Designing an antibody Fv against a DUF3782 domain

The site on this DUF3782 domain-containing protein, from a Magnetococcales bacterium, poses a mixed chemical problem. Its strands carry hydrophobic side chains close to charged and polar groups, so a binder must cover greasy surface while compensating the polar atoms it takes out of water. All structures here are predicted, and all changes in binding are calculated from them rather than measured.

Target sequence: MEIDLLVVNTEVVVLVEVKSRLTEDDVREHLTRLAEFKDFFREYADKRIMGAVAGIVIGESVERFAVNEGLFVMVQSGESMQFANDPEFQPRVW

Starting Fv: VH: EVQLLESGGGLVQPGGSLRLSCAASGFTVSDNEMNWVRQAPGKGLEWVSSISWSRGRTYYADSVKGRFTISRDNSKNTLYLQMNSLRAEDTAVYYCAGGVQNLLREVWGQGTTVTVSS VL: DIQMTQSPSSLSASVGDRVTITCRSSQRILFALNWYQQKPGKAPKLLIFVAKMLDSGVPSRFRGSGSETDFTLTISGLQPEDSATYYCQQDISYPLTFGGGTKVEIK

A model of the two together, with the target as the first chain:
């Protein structure tokens, strides 16, 4: 599967890219995937497309890059996932 | 300026009908998922119905399914709720609300009151 | 259907206090949780979406946290204008469902 995880609610679809160590190249590749998603999955026409990246290890520069591109950034905290984004973050819609 | 304005509420007998309107300004109804949410006197919020963004798929709470119909008129930029076979339990303030996707914030109207009483 | 259980149903606190409201879902909803503020006679106002993100213009004293089934709204440094009823709401699936509400009063 080219997409690791789809999170779907009533209004949005979030494409999630999951890595143990997230790199800037992974983020750039995911941005390309987000730009192409609508061409492959027209069944989500009634929803907004957003993106997320997730990792156990995410460097500060990579996190900043992902946030600046409008992506959610998810990190593991114990047994659950947490957003690393500040509460004021506004996600990009593709 | 973004606004939603509900109208059409009133007093109606059980078994009666009303049509609620929600006029939008400053944004386009057909570009957003639109919702009806109601609040009975002294009670919490209850979702009633949604109409989806582009294809107009409709969704209803079990309590209103078969009696209520959500619709929109894109030429008037207006959302509707046709309410048939009204019951006392339908007494509430009815709000319309739009999604947050391409607006600065989620938009709610001020509500319109429906009273179903003998 | 997904049940949303909110607690406490009401609380009373002083200006400057830290207030914590909890919301639990009967099923896993990932991060698909919104928080609303409603003042008497007014429409609800979105405060928080996706469990944690503040809506535009919402003061930073509001903070959302949690995921999956257990969620928290925290108000740090309660202000008089925060006197309201607060609702959580899941939007993972239809029917959309709200918590029962938490009324916050200023002493």
């Amino acid at each position: 599967m080219e997409i690791d995880l789809l999170v779907v609610n009533t209004e949005v679809v979030v494409l999630v890219e999951v890595k143990s160590r997230l790199t800037e190249d992974d983020v750039r590749e995911h941005l390309t995937r987000l730009a192409e998603f609508k061409d492959f999955f027209r069944e989500y026409a009634d929803k907004r497309i957003m993106g997320a990246v997730a990792g156990i290890v995410i460097g500060e520069s990579v996190e900043r890059f992902a946030v600046n591109e409008g992506l959610f950034v998810m990190v593991q905290s114990g047994e659950s996932m947490q957003f690393a984004n500040d509460p004021e973050f506004q996600p990009r819609v593709w | 300026e973004v606004q939603l304005l509900e109208s059409g509420g009133g007093l109606v007998q059980p078994g009666g009908s009303l049509r609620l309107s929600c006029a939008a300004s400053g944004f386009t109804v057909s570009d957003n998922e639109m919702n009806w949410v109601r609040q009975a006197p002294g009670k919490g919020l209850e979702w009633v119905s949604s109409i989806s963004w582009s294809r107009g798929r409709t969704y209803y709470a079990d309590s209103v399914k078969g009696r209520f119909t959500i619709s929109r008129d894109n030429s008037k930029n207006t959302l509707y709720l046709q309410m048939n076979s009204l019951r006392a339990e339908d007494t509430a303030v009815y709000y319309c609300a739009g999604g947050v996707q391409n607006l600065l914030r989620e938009v709610w109207g001020q509500g319109t009151t429906v009273t179903v009483s003998s | 259907d997904i049940q949303m259980t909110q607690s406490p149903s009401s609380l009373s606190a002083s200006v400057g206090d830290r207030v914590t409201i909890t919301c639990r879902s009967s099923q896993r909803i990932l991060f698909a949780l919104n928080w609303y503020q409603q003042k008497p006679g007014k429409a609800p106002k979105l405060l928080i979406f996706v469990a944690k993100m503040l809506d535009s213009g919402v003061p930073s004293r509001f903070r959302g946290s949690g995921s999956e089934t257990d969620f928290t709204l925290t108000i740090s440094g309660l202000q008089p204008e925060d006197s309201a009823t607060y609702y959580c709401q899941q939007d993972i699936s239809y029917p959309l469902t709200f918590g029962g509400g938490t009324k916050v009063e200023i002493k």

Numbering is sequential along each chain. Binder residues are marked VH or VL, and unmarked residues belong to the target. Each design is built on and compared with the best so far, called the reference.

VH D31E + VL K52Q ranks better than the start and becomes the reference. In CDR-L2, VL Gln52 keeps the lysine's hydrogen bond to the Phe83 backbone and adds packing against Gln82. VH Glu31 preserves a backbone hydrogen bond to Arg48, while VH Glu33 gains a bond to Thr10. A neutral amide may suit the target strand, although the two mutations are not separated.

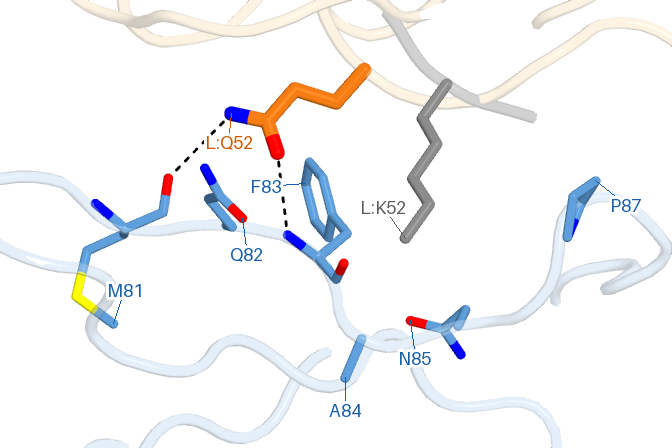
VL K52Q near Gln82 and Phe83, with the old side chain gray, the new one orange and target residues blue. Dashes in these pictures mark polar contacts in a single prediction; the discussion ignores those that don't recur across predictions.

VH N32D + VH L104Y scores about level with the reference, which stays. VH Asp32 forms a salt bridge with Arg48, where the asparagine only grazed Glu11. In CDR-H3, VH Tyr104 retains Met50 but gives up the leucine's contacts with Val12 and Phe72. Gains and losses may cancel.

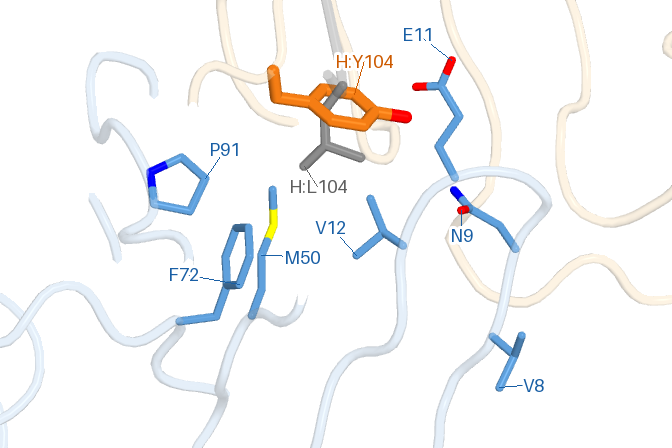
VH L104Y beside Val12, Met50 and Phe72.

VL A32I + VL M53P is strongly disfavored by the calculation. In the reference, VL Ala32 brushes Val8 and VL Met53 lies against Phe83, Asn85 and Phe89. The variant cannot be placed reliably, so its contacts are unknown. Crowding by isoleucine and distortion of CDR-L2 by proline are both possible.

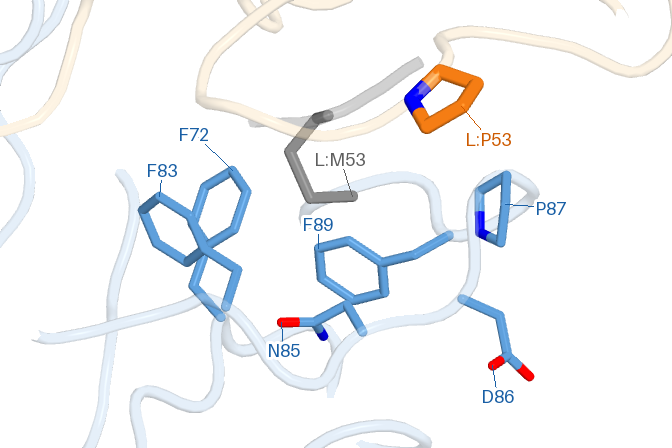
VL M53P near Phe83, Asn85 and Phe89, with the variant laid onto the earlier pose.

VH S54Y + VL A32V ranks worse. VH Tyr54 adds Ala45 to the serine's contact with Asp46. VL Val32 reaches Asn9, while VL Asp91 stops packing there, so the added bulk may displace a useful neighbor.

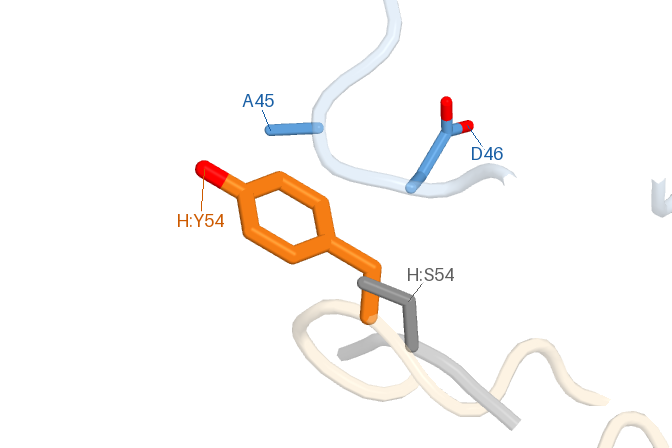
VH S54Y beside Ala45 and Asp46.

The calculation favors VH L103G + VL D91M, and both mutations are carried forward. VH Gly103 trades the leucine's packing on Val12 and Arg48 for a backbone hydrogen bond to Asn9, while VH Asn102 gains Arg48 and Val93, and VH Leu104 gains Pro91. VL Met91 keeps the aspartate's packing on Asn9 and its backbone bond to Thr10, perhaps without the cost of burying a charge.

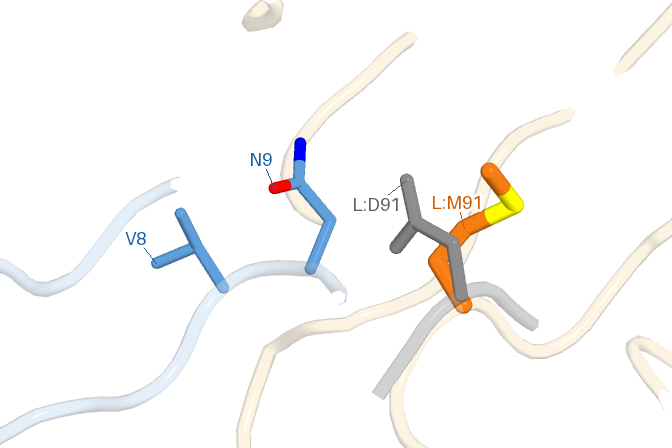
VL D91M beside Val8 and Asn9.

VH L104Y + VH R105G scores far below the new reference. The tyrosine exchanges Val12 for Gln90, and VH Asn102 loses Arg48 and Val93. Neither arginine nor glycine at VH 105 holds a steady target contact. Since the tyrosine was tolerated earlier, a plausible cause is a loop made too flexible by glycines on both sides of it.

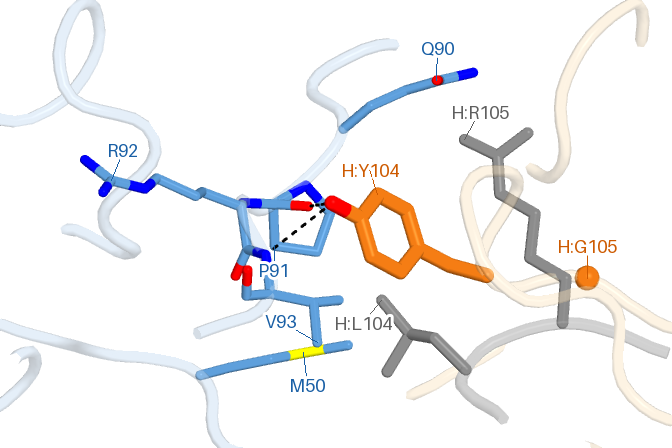
VH L104Y + VH R105G near Met50, Gln90 and Pro91, with the old binder laid onto the new pose.

VH N32H + VL Q52K is expected to hurt. VL Gln52 now bonds to the backbones of Met81 and Phe83 and rests against Gln82 and Phe83, whereas lysine scarcely reaches Met81. VH 32 is marginal to the interface before and after, which points toward the lost glutamine.

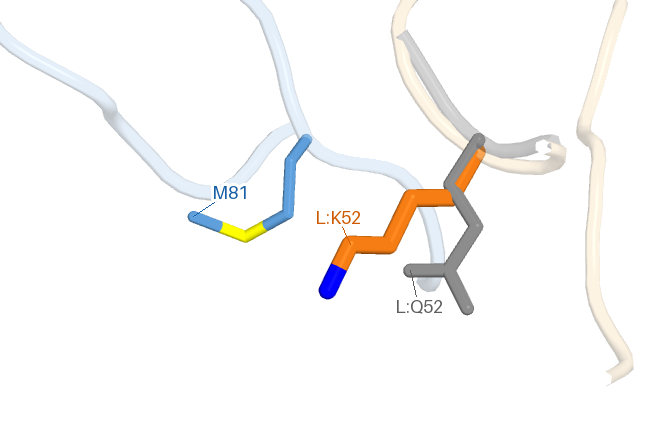
VL Q52K near Met81, with the old binder laid onto the new pose.

VH L104M + VL L54V is inferior by the score. VH Met104 keeps Val12 and Met50, adds Val8 and Phe72, and leaves Pro91. The shorter VL Val54 nearly loses the leucine's contact with Pro87. That loss, or the cost of ordering a flexible methionine, may outweigh the broader packing.

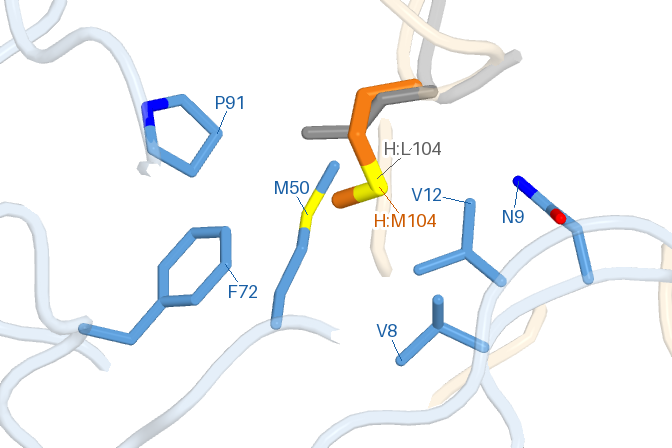
VH L104M among Val8, Val12, Met50 and Phe72.

VL Q52V + VL M91D ranks worse. Valine has no amide to bond with Met81 and Phe83, and makes no lasting contact. VL Asp91 matches the methionine's contacts but restores a charge, and VL Phe31 loses Leu6 and Met74. Either mutation could be responsible.

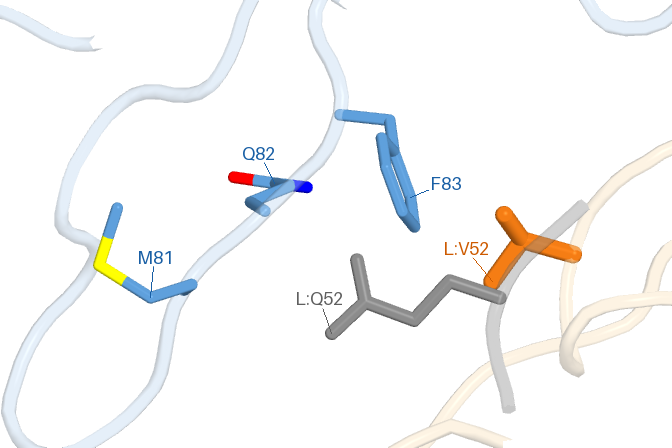
VL Q52V beside Met81, Gln82 and Phe83.

VH S54N + VH G99P leaves the ranking essentially unchanged and is not kept. VH Asn54 adds a hydrogen bond to Asp46, while VH 99 still has no steady contact. The new bond may merely replace one to water, or be offset by lost CDR-H3 packing on Arg48 and Pro91.

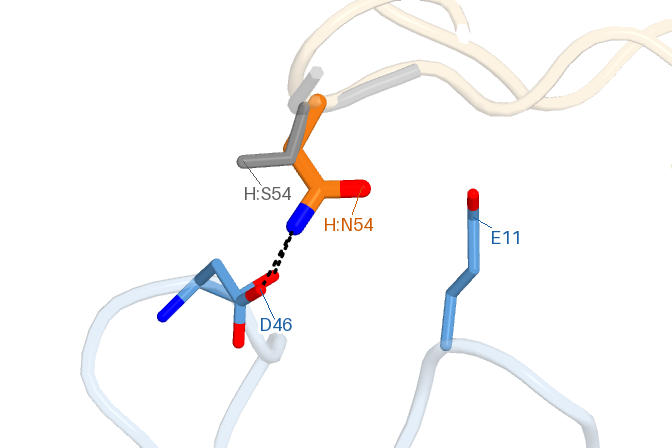
VH S54N near Glu11 and Asp46.

VH E31N + VH E33A roughly ties with the reference, which stands. The bond from VH 31 to Arg48 survives, as suits a backbone interaction. VH Ala33 still touches Glu11 but lacks the glutamate's hydrogen bonds to Thr10 and Glu11. It also removes a negative charge close to Glu11, which may compensate.

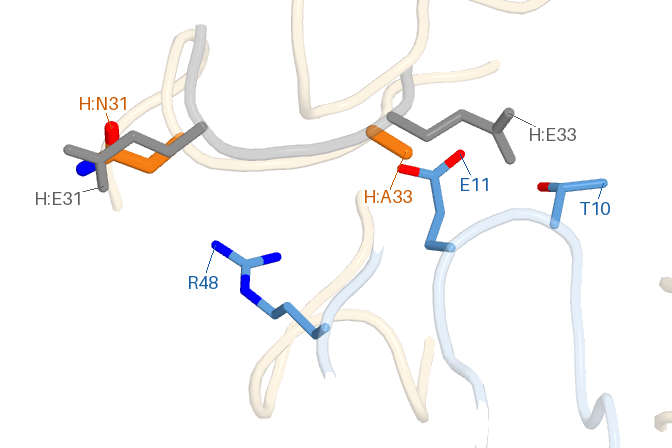
VH E31N + VH E33A near Thr10, Glu11 and Arg48.

VH E33T + VL Q52I ranks far worse. VH Thr33 bonds to Glu11 but no longer to Thr10. VL Ile52 touches Phe83 without the glutamine's bonds to the target backbone, and VL Phe31 loses Phe83. Because alanine was tolerated at VH 33, the isoleucine is the likelier cause.

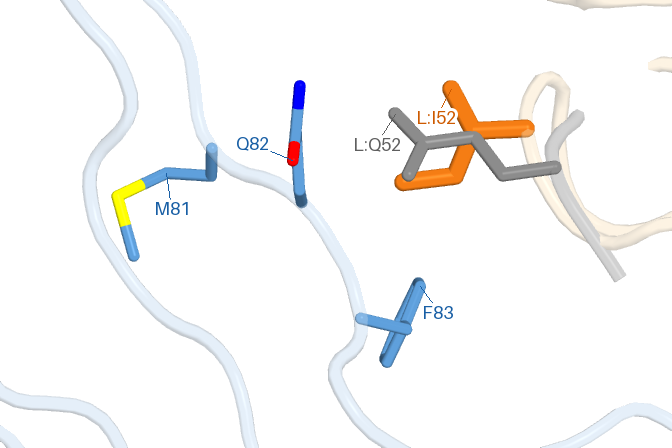
VL Q52I beside Met81, Gln82 and Phe83.

VH G103F + VL A32G scores above the reference and replaces it. VH Phe103 keeps the backbone bond to Asn9 and packs against Arg48, Met50 and Val93, a combination that neither leucine nor glycine offered. VH Asn102 shifts to Pro91, VH Leu104 trades Pro91 for Phe72, and VH Arg105 bonds to the Pro87 backbone. VL Gly32 gives up most of the alanine's contact with Val8, possibly leaving room for its neighbors to settle.

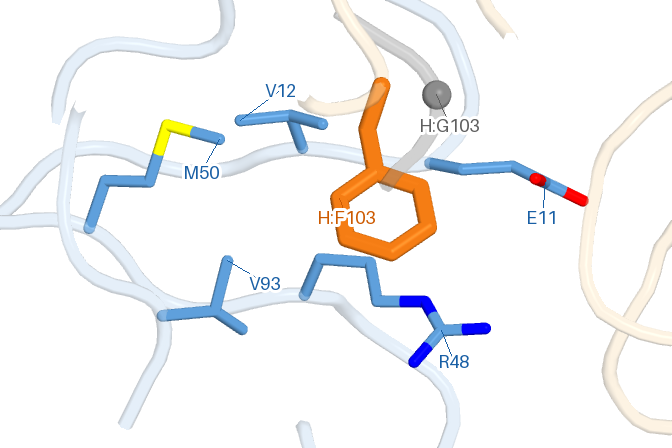
VH G103F near Arg48, Met50 and Val93.

The calculation disfavors VH W53F + VL G32A. In CDR-H2, phenylalanine still packs against Glu11 and Arg48, but loses the tryptophan's contact with Asp46 and its backbone bond to Glu11. VL Ala32 regains Val8 as VL Ile92 loses it, suggesting competition for space.

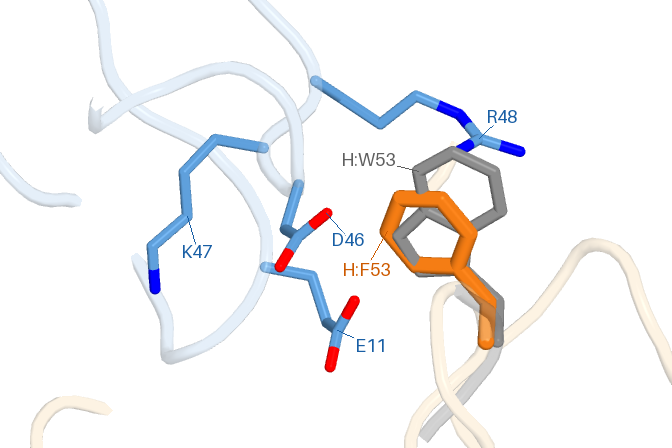
VH W53F near Glu11, Asp46 and Arg48.

VL Y94A + VL L96F is expected to hurt. In CDR-L3, alanine removes the tyrosine's hydrogen bond and packing with Thr10. VL Phe96 packs against Asn9 and Thr10, where leucine only skimmed Thr10, but this apparently falls short. VH Arg105 also loses its bonds to the Pro87 and Phe89 backbones.

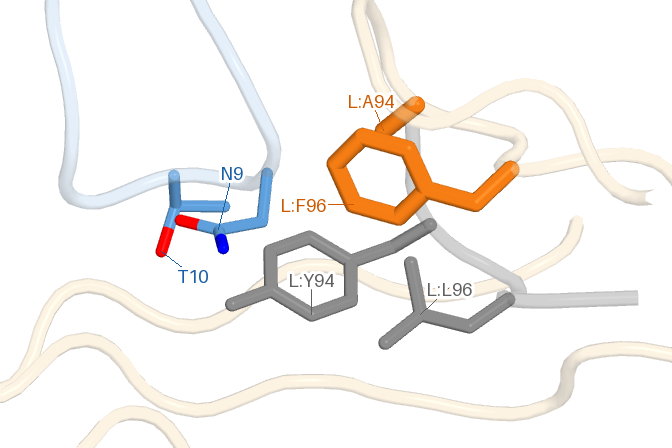
VL Y94A + VL L96F beside Asn9 and Thr10.

VL G32V + VL Y94S is far inferior by the score. VL Val32 reaches Leu6 and Val8, while VL Ser94 loses the hydrogen bond to Thr10 and hardly meets it. VH Phe103 loses its bond to Asn9 and VH Trp53 its contact with Asp46, suggesting a disturbance that spreads across both chains.

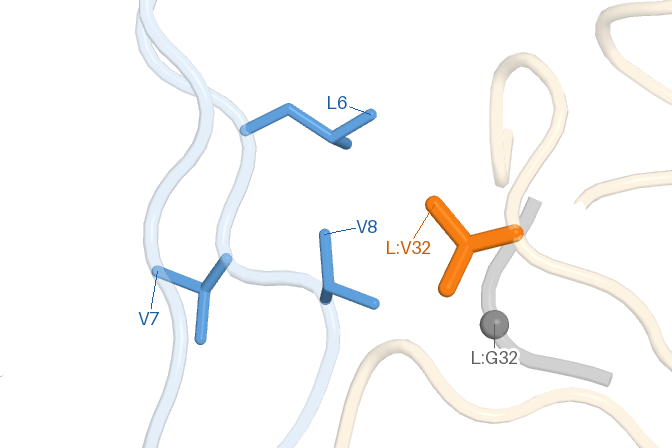
VL G32V beside Leu6, Val7 and Val8.

The best design overall carries VH D31E + VH L103F + VL A32G + VL K52Q + VL D91M. It ranks far better than the start, and its interface is predicted with confidence.

Final Fv: VH: EVQLLESGGGLVQPGGSLRLSCAASGFTVSENEMNWVRQAPGKGLEWVSSISWSRGRTYYADSVKGRFTISRDNSKNTLYLQMNSLRAEDTAVYYCAGGVQNFLREVWGQGTTVTVSS VL: DIQMTQSPSSLSASVGDRVTITCRSSQRILFGLNWYQQKPGKAPKLLIFVAQMLDSGVPSRFRGSGSETDFTLTISGLQPEDSATYYCQQMISYPLTFGGGTKVEIK

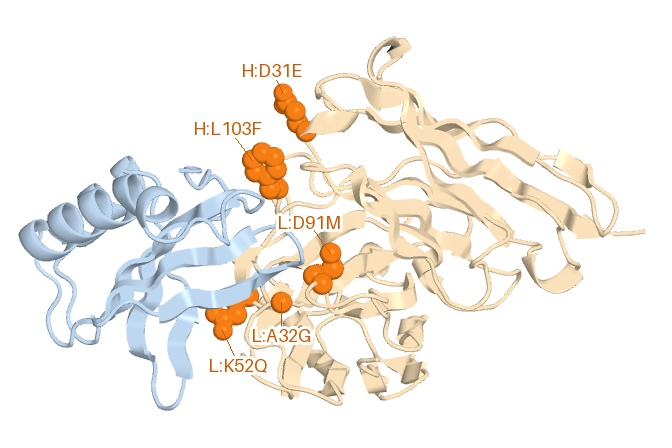
The final complex, with the target pale blue, the binder pale orange and side chains that differ from the start as orange spheres.

Because the mutations come in pairs, preferences at single positions remain inferences. Over the target's strands, the predictions favor hydrophobic cover: an aromatic ring at VH 103 against Arg48, Met50 and nearby Val93, and leucine at VH 104 against Val12, Met50 and Phe72. VL Phe31, VL Val50 and VL Met53 extend that cover around Phe83.

At the polar margins, they favor glutamine at VL 52 for the Met81 and Phe83 backbones, uncharged methionine at VL 91 beside Asn9, tyrosine at VL 94 for Thr10, and tryptophan at VH 53 across Glu11, Asp46 and Arg48. VH Arg105 ties down the target loop at Pro87 and Phe89, while VH 31 and VH 33 appear more tolerant.

The predictions also favor keeping VL 32 as small as possible, even though larger residues there touch more of the target. They argue against lysine or branched hydrophobic residues at VL 52, small residues at VL 94 and, less certainly, proline at VL 53 or glycine at VH 105.